Researcher: The target is a bacterial cyclophilin-like domain-containing protein, possibly one domain of a longer chain. Target sequence: MSAACPAAAAEKLTITVTVAGKSFTIVLDDSVTTRALTARLPLELRMSDLNGNEKYAALGAPLPTRSERPGQIRAGDFMLFGDDCLVLFYETFPSAYSYTHLGRADDPEGLSQALGDGDVTVLFERKR
The binder is an antibody Fv, numbered sequentially along each chain. Starting VH and VL: VH: QVQLQESGPGLVKPSQTLSLTCSFSGFSLSMLFYLVGWIRQPSGKGLEWLAHIEGSGSKYYNPSLKSRLTISKDTSKNQVSLKITSVTAADTAVYFCARNEDDYINYHDWGQGTLVTVSS VL: DIQMTQSTSSLSASVGDRVTITCRASQDIDNFLSWYQQKPGKAVKLLIYYADNLQSGVPSRFSGSGSGTDYTLTISSLQQEDFATYFCLQEYSDSLTFGQGTKLEIK

Structure prediction before any mutation:
């Protein structure tokens, strides 16, 4: 019995980020990195807060990287720091660090409120 | 608070490799988010940025010197190192390491510097 | 490579003067610029980051301004302890570049 044929997304990969019972969509880049990430979903991660700007968590195993300095981070940006640290930004600020760009939330405004202060558990899933 | 200390050979002969080490107290390279840079200053001259390394392991080099520079870190020793190959008299300088604070490139914490003389 | 030019290499002023030090970038650096103070025998000190943010612990007589390619460090009322060499640093590109420095001498 063959597995159900998955519907191919046109030109975009998307994932769902669920936090505090609220869901957000992230539109992913089409890259070797984001395809490697989606192959590891679902992931439930306890994410730490950094500087009131971002939440981060290590995956524990590396992804492919193409690190660049973005300069300006924007609320809703989703990135990889180093080769295994997912970073979800909820503020707009200039940053000195290099990241592999993964994608961007399509509605960043509510994301900051839902993420809240301190550590937070975030569920990353393929969008159905 | 955070303190940085450079260590180097003092004197190096031309054509040899210069090795420098930056040691930290009040700060651990096992943290993920940081940036450590190397800057040098020849006597009576300005500051020249050489390289920096991020906690991620990403490395950036002064392009005019890139072929001779290697920056690395050793988390277990809590040290960042810089090597400069094929040194000449032009490499005689005081060498500083510096660390950012927060997400910005704001070399906030600097070492006192270590003089390296290339004798020829 | 982004070139940073501090057109004045040396500047003399008296205590109480308003002093400006300028830095010009060879291209737009989008406010990715810091100012540093160096005194003989002292560790280099950060004054201003991201063009106009005053670093904690730095006296309020120091301020930064500018955008695009042109940036300015201002000391509103010069003090005896402010004689030093001042450097700008661009942090926009993957290769960081200091200006040549401006030596401020107190008359």
């Amino acid at each position: 019995m063959s597995a159900a044929c998955p519907a191919a997304a046109a030109e975009k990969l998307t994932i769902t980020v669920t936090v505090a019972g609220k869901s957000f969509t992230i539109v992913l880049d089409d890259s070797v990195t984001t395809r490697a990430l989606t192959a590891r979903l679902p992931l439930e991660l306890r994410m730490s807060d950094l500087n009131g700007n971002e939440k981060y968590a290590a995956l524990g195993a590396p992804l492919p990287t193409r690190s660049e300095r973005p300069g300006q981070i924007r609320a809703g940006d989703f990135m990889l720091f180093g080769d295994d640290c997912l970073v979800l930004f909820y503020e707009t600020f200039p940053s000195a660090y290099s990241y592999t760009h993964l994608g961007r939330a399509d509605d960043p405004e509510g994301l900051s409120q839902a993420l809240g202060d301190g550590d937070v558990t975030v569920l990353f899933e393929r969008k159905r | 608070q955070v303190q940085l200390q450079e260590s180097g050979p003092g004197l190096v002969k031309p054509s040899q490799t210069l090795s420098l080490t930056c040691s930290f107290s009040g700060f651990s390279l096992s943290m993920l988010f940081y940036l450590v840079g190397w800057i040098r200053q020849p006597s009576g001259k300005g500051l020249e940025w050489l390289a920096h390394i991020e906690g991620s392991g990403s490395k950036y080099y002064n392009p005019s010197l890139k072929s001779r520079l290697t920056i690395s870190k050793d988390t277990s020793k809590n040290q960042v190192s810089l090597k400069i190959t094929s040194v000449t008299a032009a490499d005689t300088a005081v060498y500083f390491c510096a660390r950012n604070e927060d997400d910005y490139i704001n070399y906030h914490d600097w070492g006192q510097g270590t003089l390296v003389t290339v004798s020829s | 490579d982004i070139q940073m030019t501090q057109s004045t290499s040396s500047l003399s002023a008296s205590v109480g003067d308003r002093v400006t030090i300028t830095c010009r970038a060879s291209q737009d650096i989008d406010n990715f610029l810091s100012w540093y103070q160096q005194k003989p025998g002292k560790a280099v000190k950060l004054l201003i980051y991201y063009a106009d943010n005053l670093q904690s612990g730095v006296p309020s007589r120091f301020s930064g301004s500018g955008s695009g390619t042109d940036y300015t460090l201002t000391i509103s009322s010069l003090q005896q302890e402010d004689f030093a060499t001042y450097f700008c640093l661009q942090e926009y590109s993957d290769s960081l570049t200091f200006g040549q420095g401006t030596k401020l001498e107190i008359k």
Where does it sit?

Modeller: VH covers most of the site. Its first loop reaches the target's strand residues Leu50, Tyr56, Phe81 and Cys85, while its second and third loops meet the target's 93–98 loop, especially Tyr97. VL holds the edge, around Arg69, Gly71 and Pro94. The structures and the binding outcomes are all computed; they are plausible, but nothing here has been measured. The starting design is the first reference.

Researcher: The first step has three VH mutations: proline in place of Tyr34, threonine in place of Ser56 and glutamate in place of Asp103. What is at stake?

Modeller: Tyr34 makes a backbone hydrogen bond to the target's Tyr97, and Ser56 lies against Phe81. Asp103 hydrogen-bonds Asn51, touches Phe93 and Tyr97, and pairs backbone to backbone with Ala96, despite sitting near the like-charged Glu54. The prediction is a large loss, so the reference stays. The new side chains aren't placed reliably, so the contacts can't say which mutation hurts.

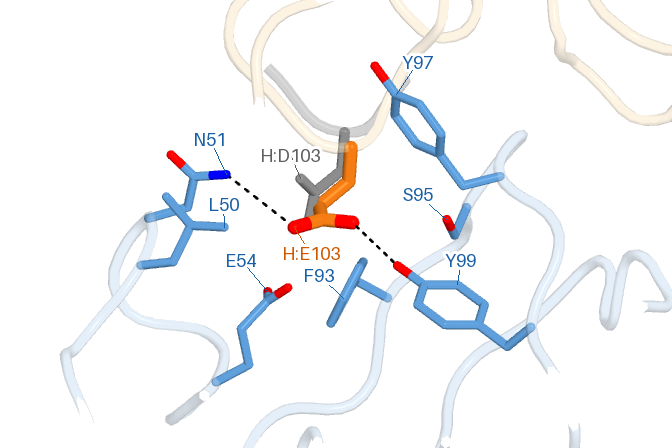
Glutamate in place of VH Asp103, near target residues Asn51, Glu54, Phe93 and Tyr97 (old side chain gray, new one orange, target blue). In every panel, a dashed line is a polar contact in that particular model; a bond that most other predictions lack is treated as absent in the text.

Researcher: Next, serine in place of VH Leu32, with valine in place of VL Leu96?

Modeller: VH Leu32 rests on the target's Phe81 and Cys85; VL Leu96 only grazes Arg69. Together the mutations are predicted to be strongly deleterious, and the reference is kept. No dependable contacts emerge for either newcomer. A likely factor is that small, polar serine gives up greasy contact with Phe81.

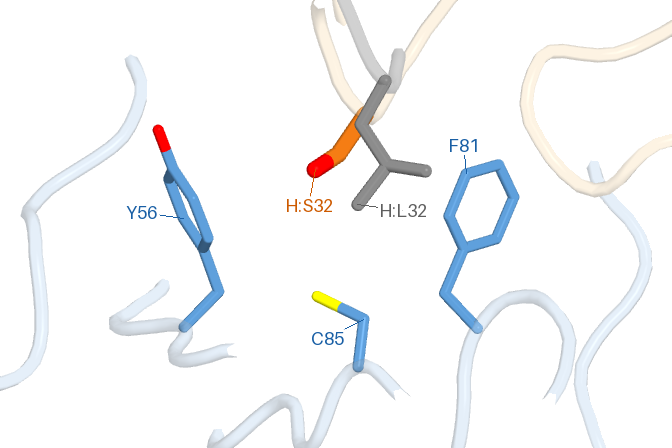
Serine in place of VH Leu32, beside target residues Tyr56, Phe81 and Cys85.

Researcher: What about a single mutation, methionine in place of VH Ser56?

Modeller: Ser56 is a small residue lying against the target's Phe81. Here the modelled interface deteriorates badly, and this time one mutation accounts for it. The reference stands. Methionine's position is uncertain, but its extra bulk may not suit the space serine occupies.

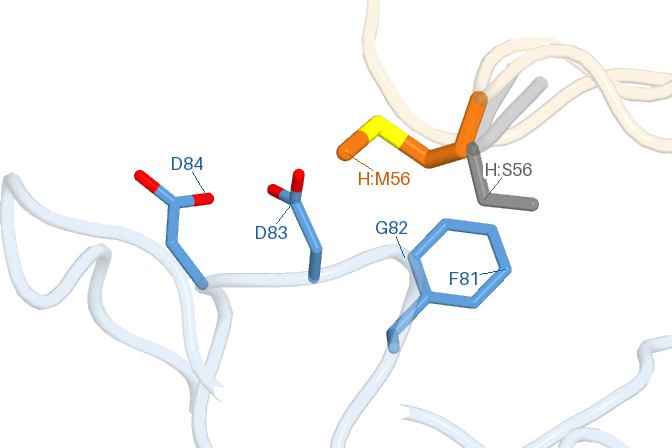
Methionine in place of VH Ser56, with target residues Phe81, Gly82, Asp83 and Asp84.

Researcher: Then aspartate in place of VH Glu54, plus phenylalanine in place of VL Glu91?

Modeller: VH Glu54 touches the target's Tyr97 and Ser98 and hydrogen-bonds both the side chain and the backbone of Ser98. VL Glu91 offers a backbone hydrogen bond to Arg69. The pair brings a predicted loss, and the reference is unchanged. Phe91 keeps that backbone bond and adds contact with Ala96, but Asp54 merely brushes Phe81, and VH Tyr34 loses its bond to Tyr97. Aspartate keeps the charge but is shorter, which probably costs it Ser98.

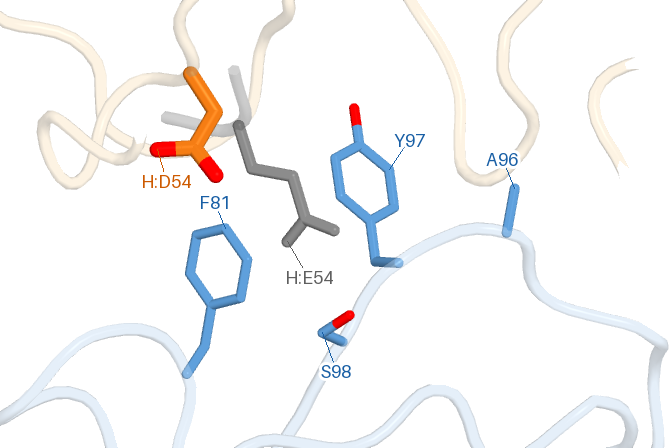
Aspartate in place of VH Glu54, near target residues Phe81, Tyr97 and Ser98.

Researcher: Two VH mutations now: valine in place of Phe33 and tyrosine in place of Asp103.

Modeller: Phe33 fills a pocket lined by the target's Leu50, Tyr56, Phe81 and Tyr97; Asp103 has the contacts already described. The prediction is a large loss, and the reference holds. Val33 keeps only Leu50 and Tyr97. Tyr103 actually gains contacts, including a hydrogen bond to Glu54, so contact alone doesn't predict success. The smaller, non-aromatic Val33 may be part of the problem.

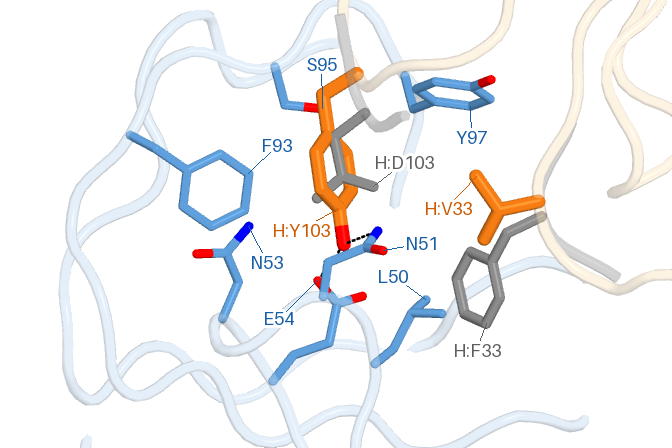
Valine in place of VH Phe33 and tyrosine in place of VH Asp103, around target residues Leu50, Asn51, Glu54 and Tyr97.

Researcher: Suppose Phe33 stays aromatic: tyrosine in its place, with leucine in place of VL Asp94?

Modeller: VL Asp94 forms a salt bridge with the target's Arg69. This pair is predicted to be deleterious, and the reference remains. Tyr33 hydrogen-bonds Glu54 and Tyr99 but no longer touches Tyr56, and VH Asp103 loses its bond to Asn51. Leu94 still touches Arg69, but without a charge to pair with it, a plausible cost that can't be separated from Tyr33's.

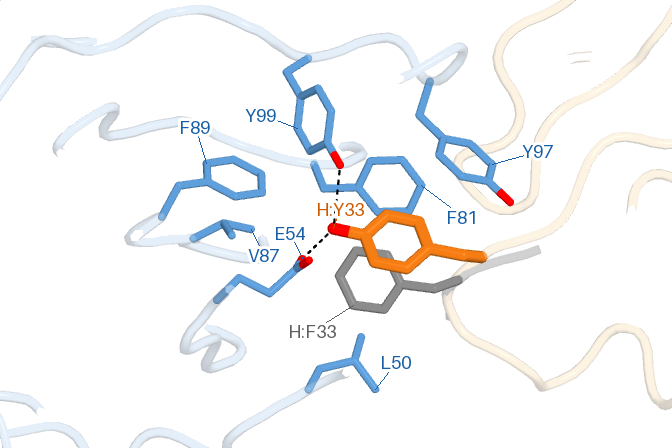
Tyrosine in place of VH Phe33, near target residues Leu50, Glu54, Phe81, Tyr97 and Tyr99.

Researcher: And leucine in place of VH Ile105 with isoleucine in place of VL Glu91?

Modeller: VH Ile105 touches the target's Ala96, and VL Glu91 has its backbone bond to Arg69. The modelled interface deteriorates sharply; the reference is retained. Leu105 still meets Ala96, but Ile91 only skims Arg69. On VH, Asp102 loses a backbone bond to Tyr97, and Asp103 its contact there. The lost hydrogen bonds may matter, though neither mutation can be singled out.

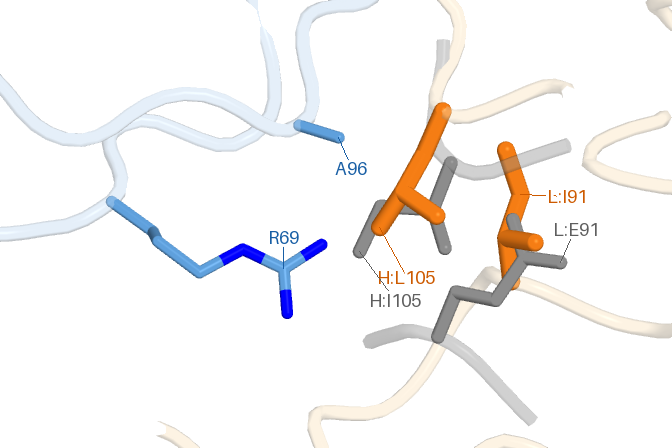
Leucine in place of VH Ile105 and isoleucine in place of VL Glu91, near target residues Ala96 and Arg69.

Researcher: What if VH takes leucine in place of Asn100 and arginine in place of Asp103?

Modeller: Asn100 hydrogen-bonds the target's Tyr97, and Asp103 is the residue beside Asn51 and Glu54. A large predicted loss follows, so the reference is not replaced. The modelled positions are too uncertain to read. Leucine's side chain cannot hydrogen-bond Tyr97, which may contribute. Arginine's opposite charge to Glu54 brings no visible rescue.

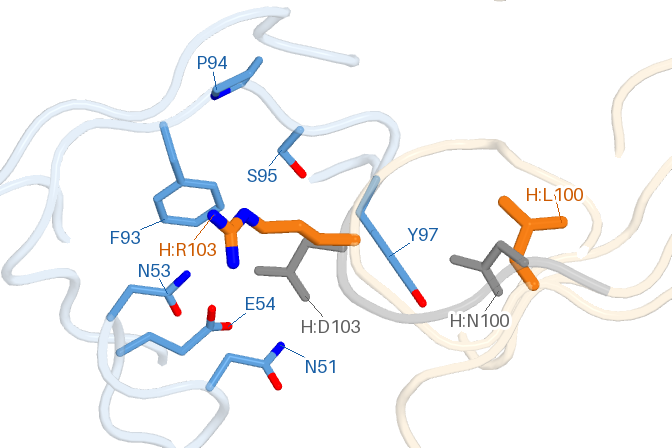
Leucine in place of VH Asn100 and arginine in place of VH Asp103, near target residues Asn51, Glu54, Phe93 and Tyr97.

Researcher: Proline in place of VH Phe33, and tyrosine in place of VL Glu91?

Modeller: That puts the aromatic pocket residue and the backbone bond to the target's Arg69 at stake together. The pair is predicted to be highly deleterious, and the reference carries on. Neither new residue settles into a trustworthy position. Proline lacks the aromatic ring that meets Tyr56 and Phe81, a probable part of the loss.

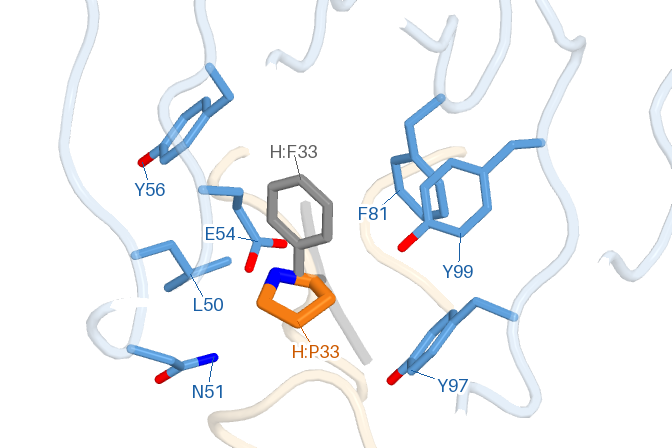
Proline in place of VH Phe33, amid target residues Leu50, Tyr56, Phe81 and Tyr97.

Researcher: Now three: lysine in place of VH Ser56, and in VL, tyrosine in place of both Phe32 and Ser93.

Modeller: VH Ser56 sits against the target's Phe81, VL Phe32 against Gly71 and Pro94, and VL Ser93 makes a backbone hydrogen bond to Arg69. Another large predicted loss, and no change of reference. The new contacts can't be resolved. All three side chains are bigger than the old ones, so crowding is possible, but the blame can't be divided.

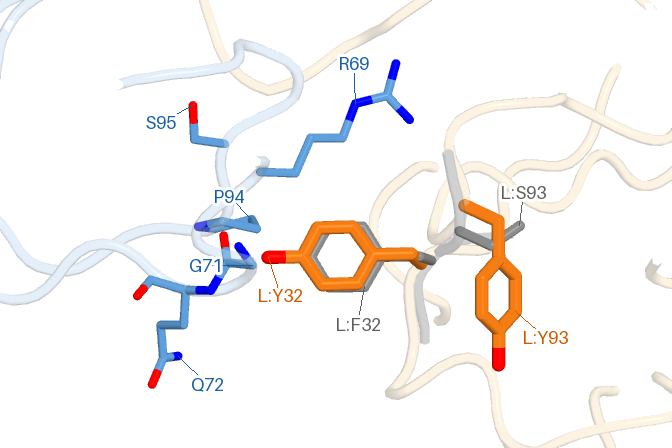
Tyrosine in place of VL Phe32 and of VL Ser93, near target residues Arg69, Gly71 and Pro94.

Researcher: Consider isoleucine in place of VH Leu32, alone.

Modeller: Leu32 rests on the target's Phe81 and Cys85. The swap is predicted to be beneficial, and the Ile32 design becomes the reference. Isoleucine keeps both contacts and adds Tyr56. Its branched, still greasy side chain probably suits this patch better.

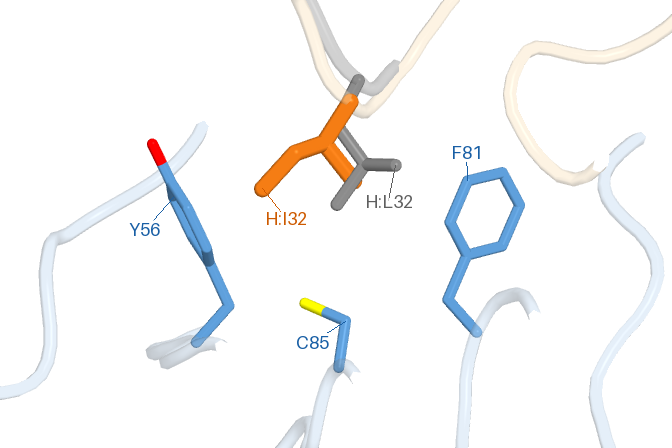
Isoleucine in place of VH Leu32, against target residues Tyr56, Phe81 and Cys85.

Researcher: On that reference, phenylalanine in place of VH Tyr34 and proline in place of VL Phe32?

Modeller: VH Tyr34 contributes a backbone hydrogen bond to the target's Tyr97; VL Phe32 touches Gly71 and Pro94. The pair is predicted to be neutral, so it isn't carried forward. Phe34 keeps the bond, as a backbone contact can survive a side-chain change. Pro32 has no lasting contact, which suggests that VL Phe32 adds little, unless Phe34 offsets its loss.

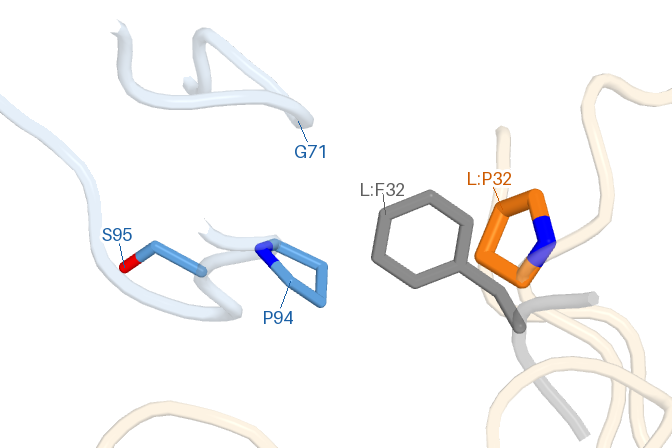
Proline in place of VL Phe32, near target residues Gly71, Pro94 and Ser95.

Researcher: Phenylalanine in place of VH Tyr34 again, now with proline in place of VH Asp102 and tryptophan in place of VL Leu96?

Modeller: Tyr34 and Asp102 both make backbone hydrogen bonds to the target's Tyr97, while VL Leu96 has no stable contact. There is a predicted gain, and all three mutations enter the reference. Phe34 now only grazes Tyr97, but VH Phe33 and Asp103 take up backbone bonds to it, and Pro102 makes one to Asn51. VL Trp96 covers the target's Ala96; its large aromatic surface may help, though the credit is shared.

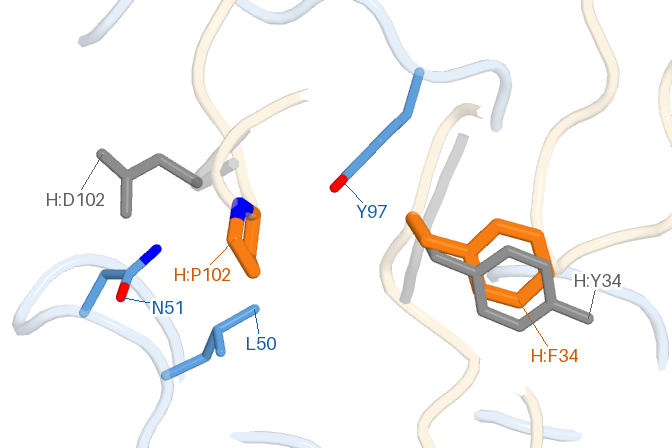
Phenylalanine in place of VH Tyr34 and proline in place of VH Asp102, near target residues Leu50, Asn51 and Tyr97.

Researcher: Two acidic VH mutations next: aspartate in place of Ser58 and of Asn100.

Modeller: Ser58 lightly touches the target's Ser67 and Ser98; Asn100 hydrogen-bonds Tyr97. The modelled interface improves, and this design is the new reference. Asp58 hydrogen-bonds Ser67, while Asp100 keeps the bond to Tyr97 and adds contact with its side chain. The extra polar bond at Ser67 is a likely contributor, but the two mutations aren't separated.

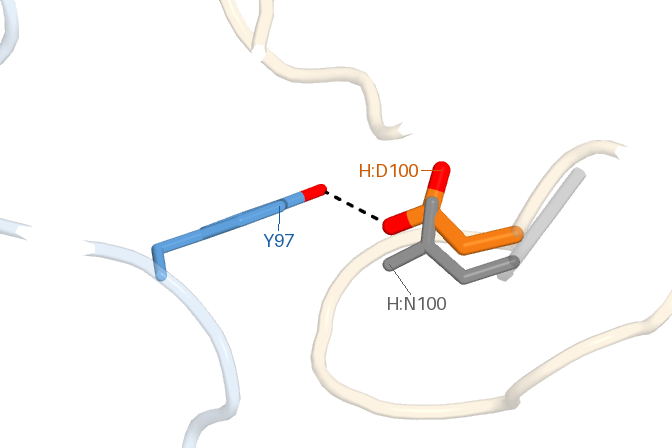
Aspartate in place of VH Asn100, beside target residue Tyr97.

Researcher: From there, glutamate in place of VH Leu35, aspartate in place of VH Pro102, and tyrosine in place of VL Trp96?

Modeller: In the reference, Leu35 rests on the target's Tyr97, Pro102 bonds Asn51 through its backbone, and VL Trp96 covers Ala96. The combination carries a large predicted loss, leaving the reference as it was. Glu35 and VL Tyr96 make only slight contact, and Asp102's backbone bond returns to Tyr97. Putting a charge where greasy Leu35 sat is one plausible cause among three.

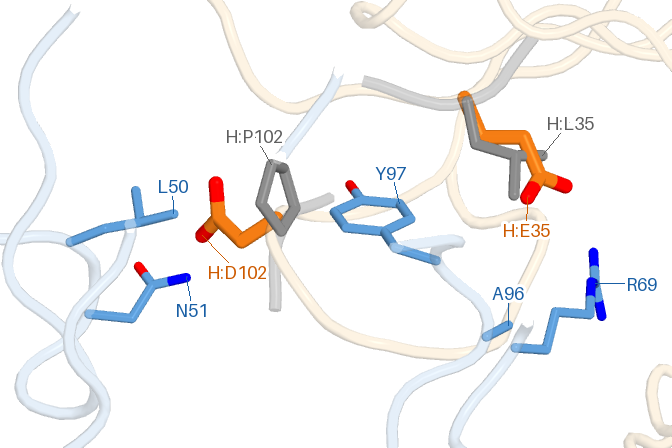
Glutamate in place of VH Leu35 and aspartate in place of VH Pro102, near target residues Asn51, Ala96 and Tyr97.

Researcher: How about just glycine in place of VH Asn106?

Modeller: Asn106 scarcely meets the target's Ala96. The mutation is predicted to be neutral, and the reference keeps asparagine. Gly106 has no stable contact. Nearby contacts shuffle, with Asp100 losing its bond to Tyr97 while Leu35 gains a backbone one. A side chain that does so little is probably easy to spare.

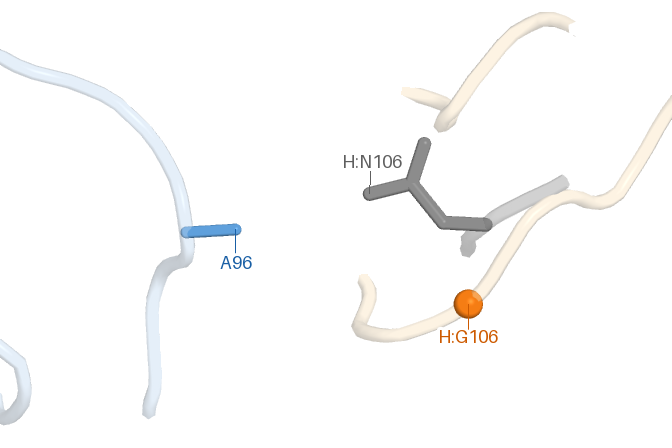
Glycine in place of VH Asn106, near target residue Ala96.

Researcher: And serine in place of both VH Asp103 and VH Asn106, with tyrosine in place of VL Trp96?

Modeller: In this reference, Asp103 hydrogen-bonds the target's Asn53 and touches Phe93, still close to Glu54. VH Asn106 and VL Trp96 both meet Ala96, the former only faintly. A large loss is predicted, and the reference stands. Neither serine keeps a stable contact, and VL Tyr96 barely reaches Arg69 and Ala96. Losing Asp103's bond to Asn53 may weigh most, but that remains unproven.

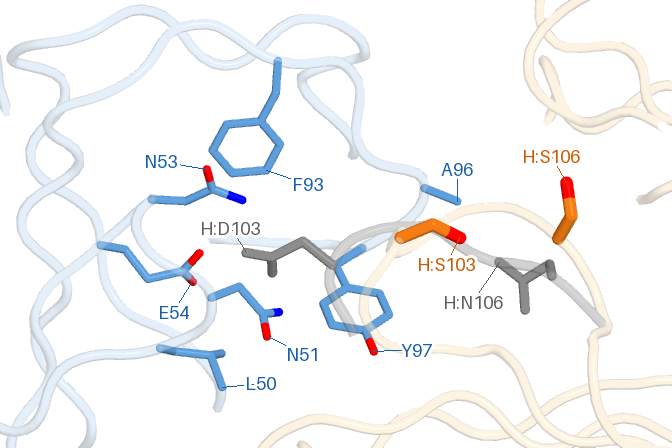
Serine in place of VH Asp103 and of VH Asn106, near target residues Asn53, Glu54, Phe93 and Ala96.

Researcher: Which design ends up as the overall best?

Modeller: The one with the two added aspartates, Asp58 and Asp100. It also carries Ile32, Phe34 and Pro102 in VH and Trp96 in VL, and it is predicted to be far better than the start. Final VH and VL: VH: QVQLQESGPGLVKPSQTLSLTCSFSGFSLSMIFFLVGWIRQPSGKGLEWLAHIEGSGDKYYNPSLKSRLTISKDTSKNQVSLKITSVTAADTAVYFCARDEPDYINYHDWGQGTLVTVSS VL: DIQMTQSTSSLSASVGDRVTITCRASQDIDNFLSWYQQKPGKAVKLLIYYADNLQSGVPSRFSGSGSGTDYTLTISSLQQEDFATYFCLQEYSDSWTFGQGTKLEIK

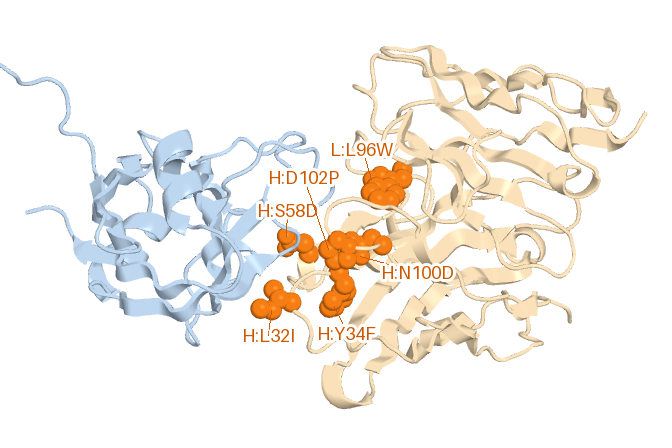
The whole final complex, target pale blue and binder pale orange, with the side chains that differ from the start as orange spheres.

Researcher: So what does this target want from a binder?

Modeller: The predictions favor a greasy VH first loop. Position 32 wants a branched aliphatic such as isoleucine, facing Tyr56, Phe81 and Cys85. Position 33 favors phenylalanine: valine, tyrosine and proline all came with losses, though never alone. Leu35 seems best left uncharged.

In the second loop, keep Ser56 small, since methionine alone was costly and threonine and lysine appeared only in losing sets. Keep Glu54 for Ser98; Asp58 looks useful for Ser67.

In the third loop, hold Asp103. Glutamate, tyrosine, arginine and serine all accompanied large losses, even though the target's Glu54 is close by. Position 100 favors a side chain that can hydrogen-bond Tyr97, and Pro102 is promising but untested alone. Position 106 tolerates glycine.

On VL, tryptophan at 96 looks better than tyrosine against Ala96, and acidic Asp94 suits Arg69. Replacing Glu91 never accompanied a gain. Above all, avoid trading a fitted side chain for one that merely makes more contacts.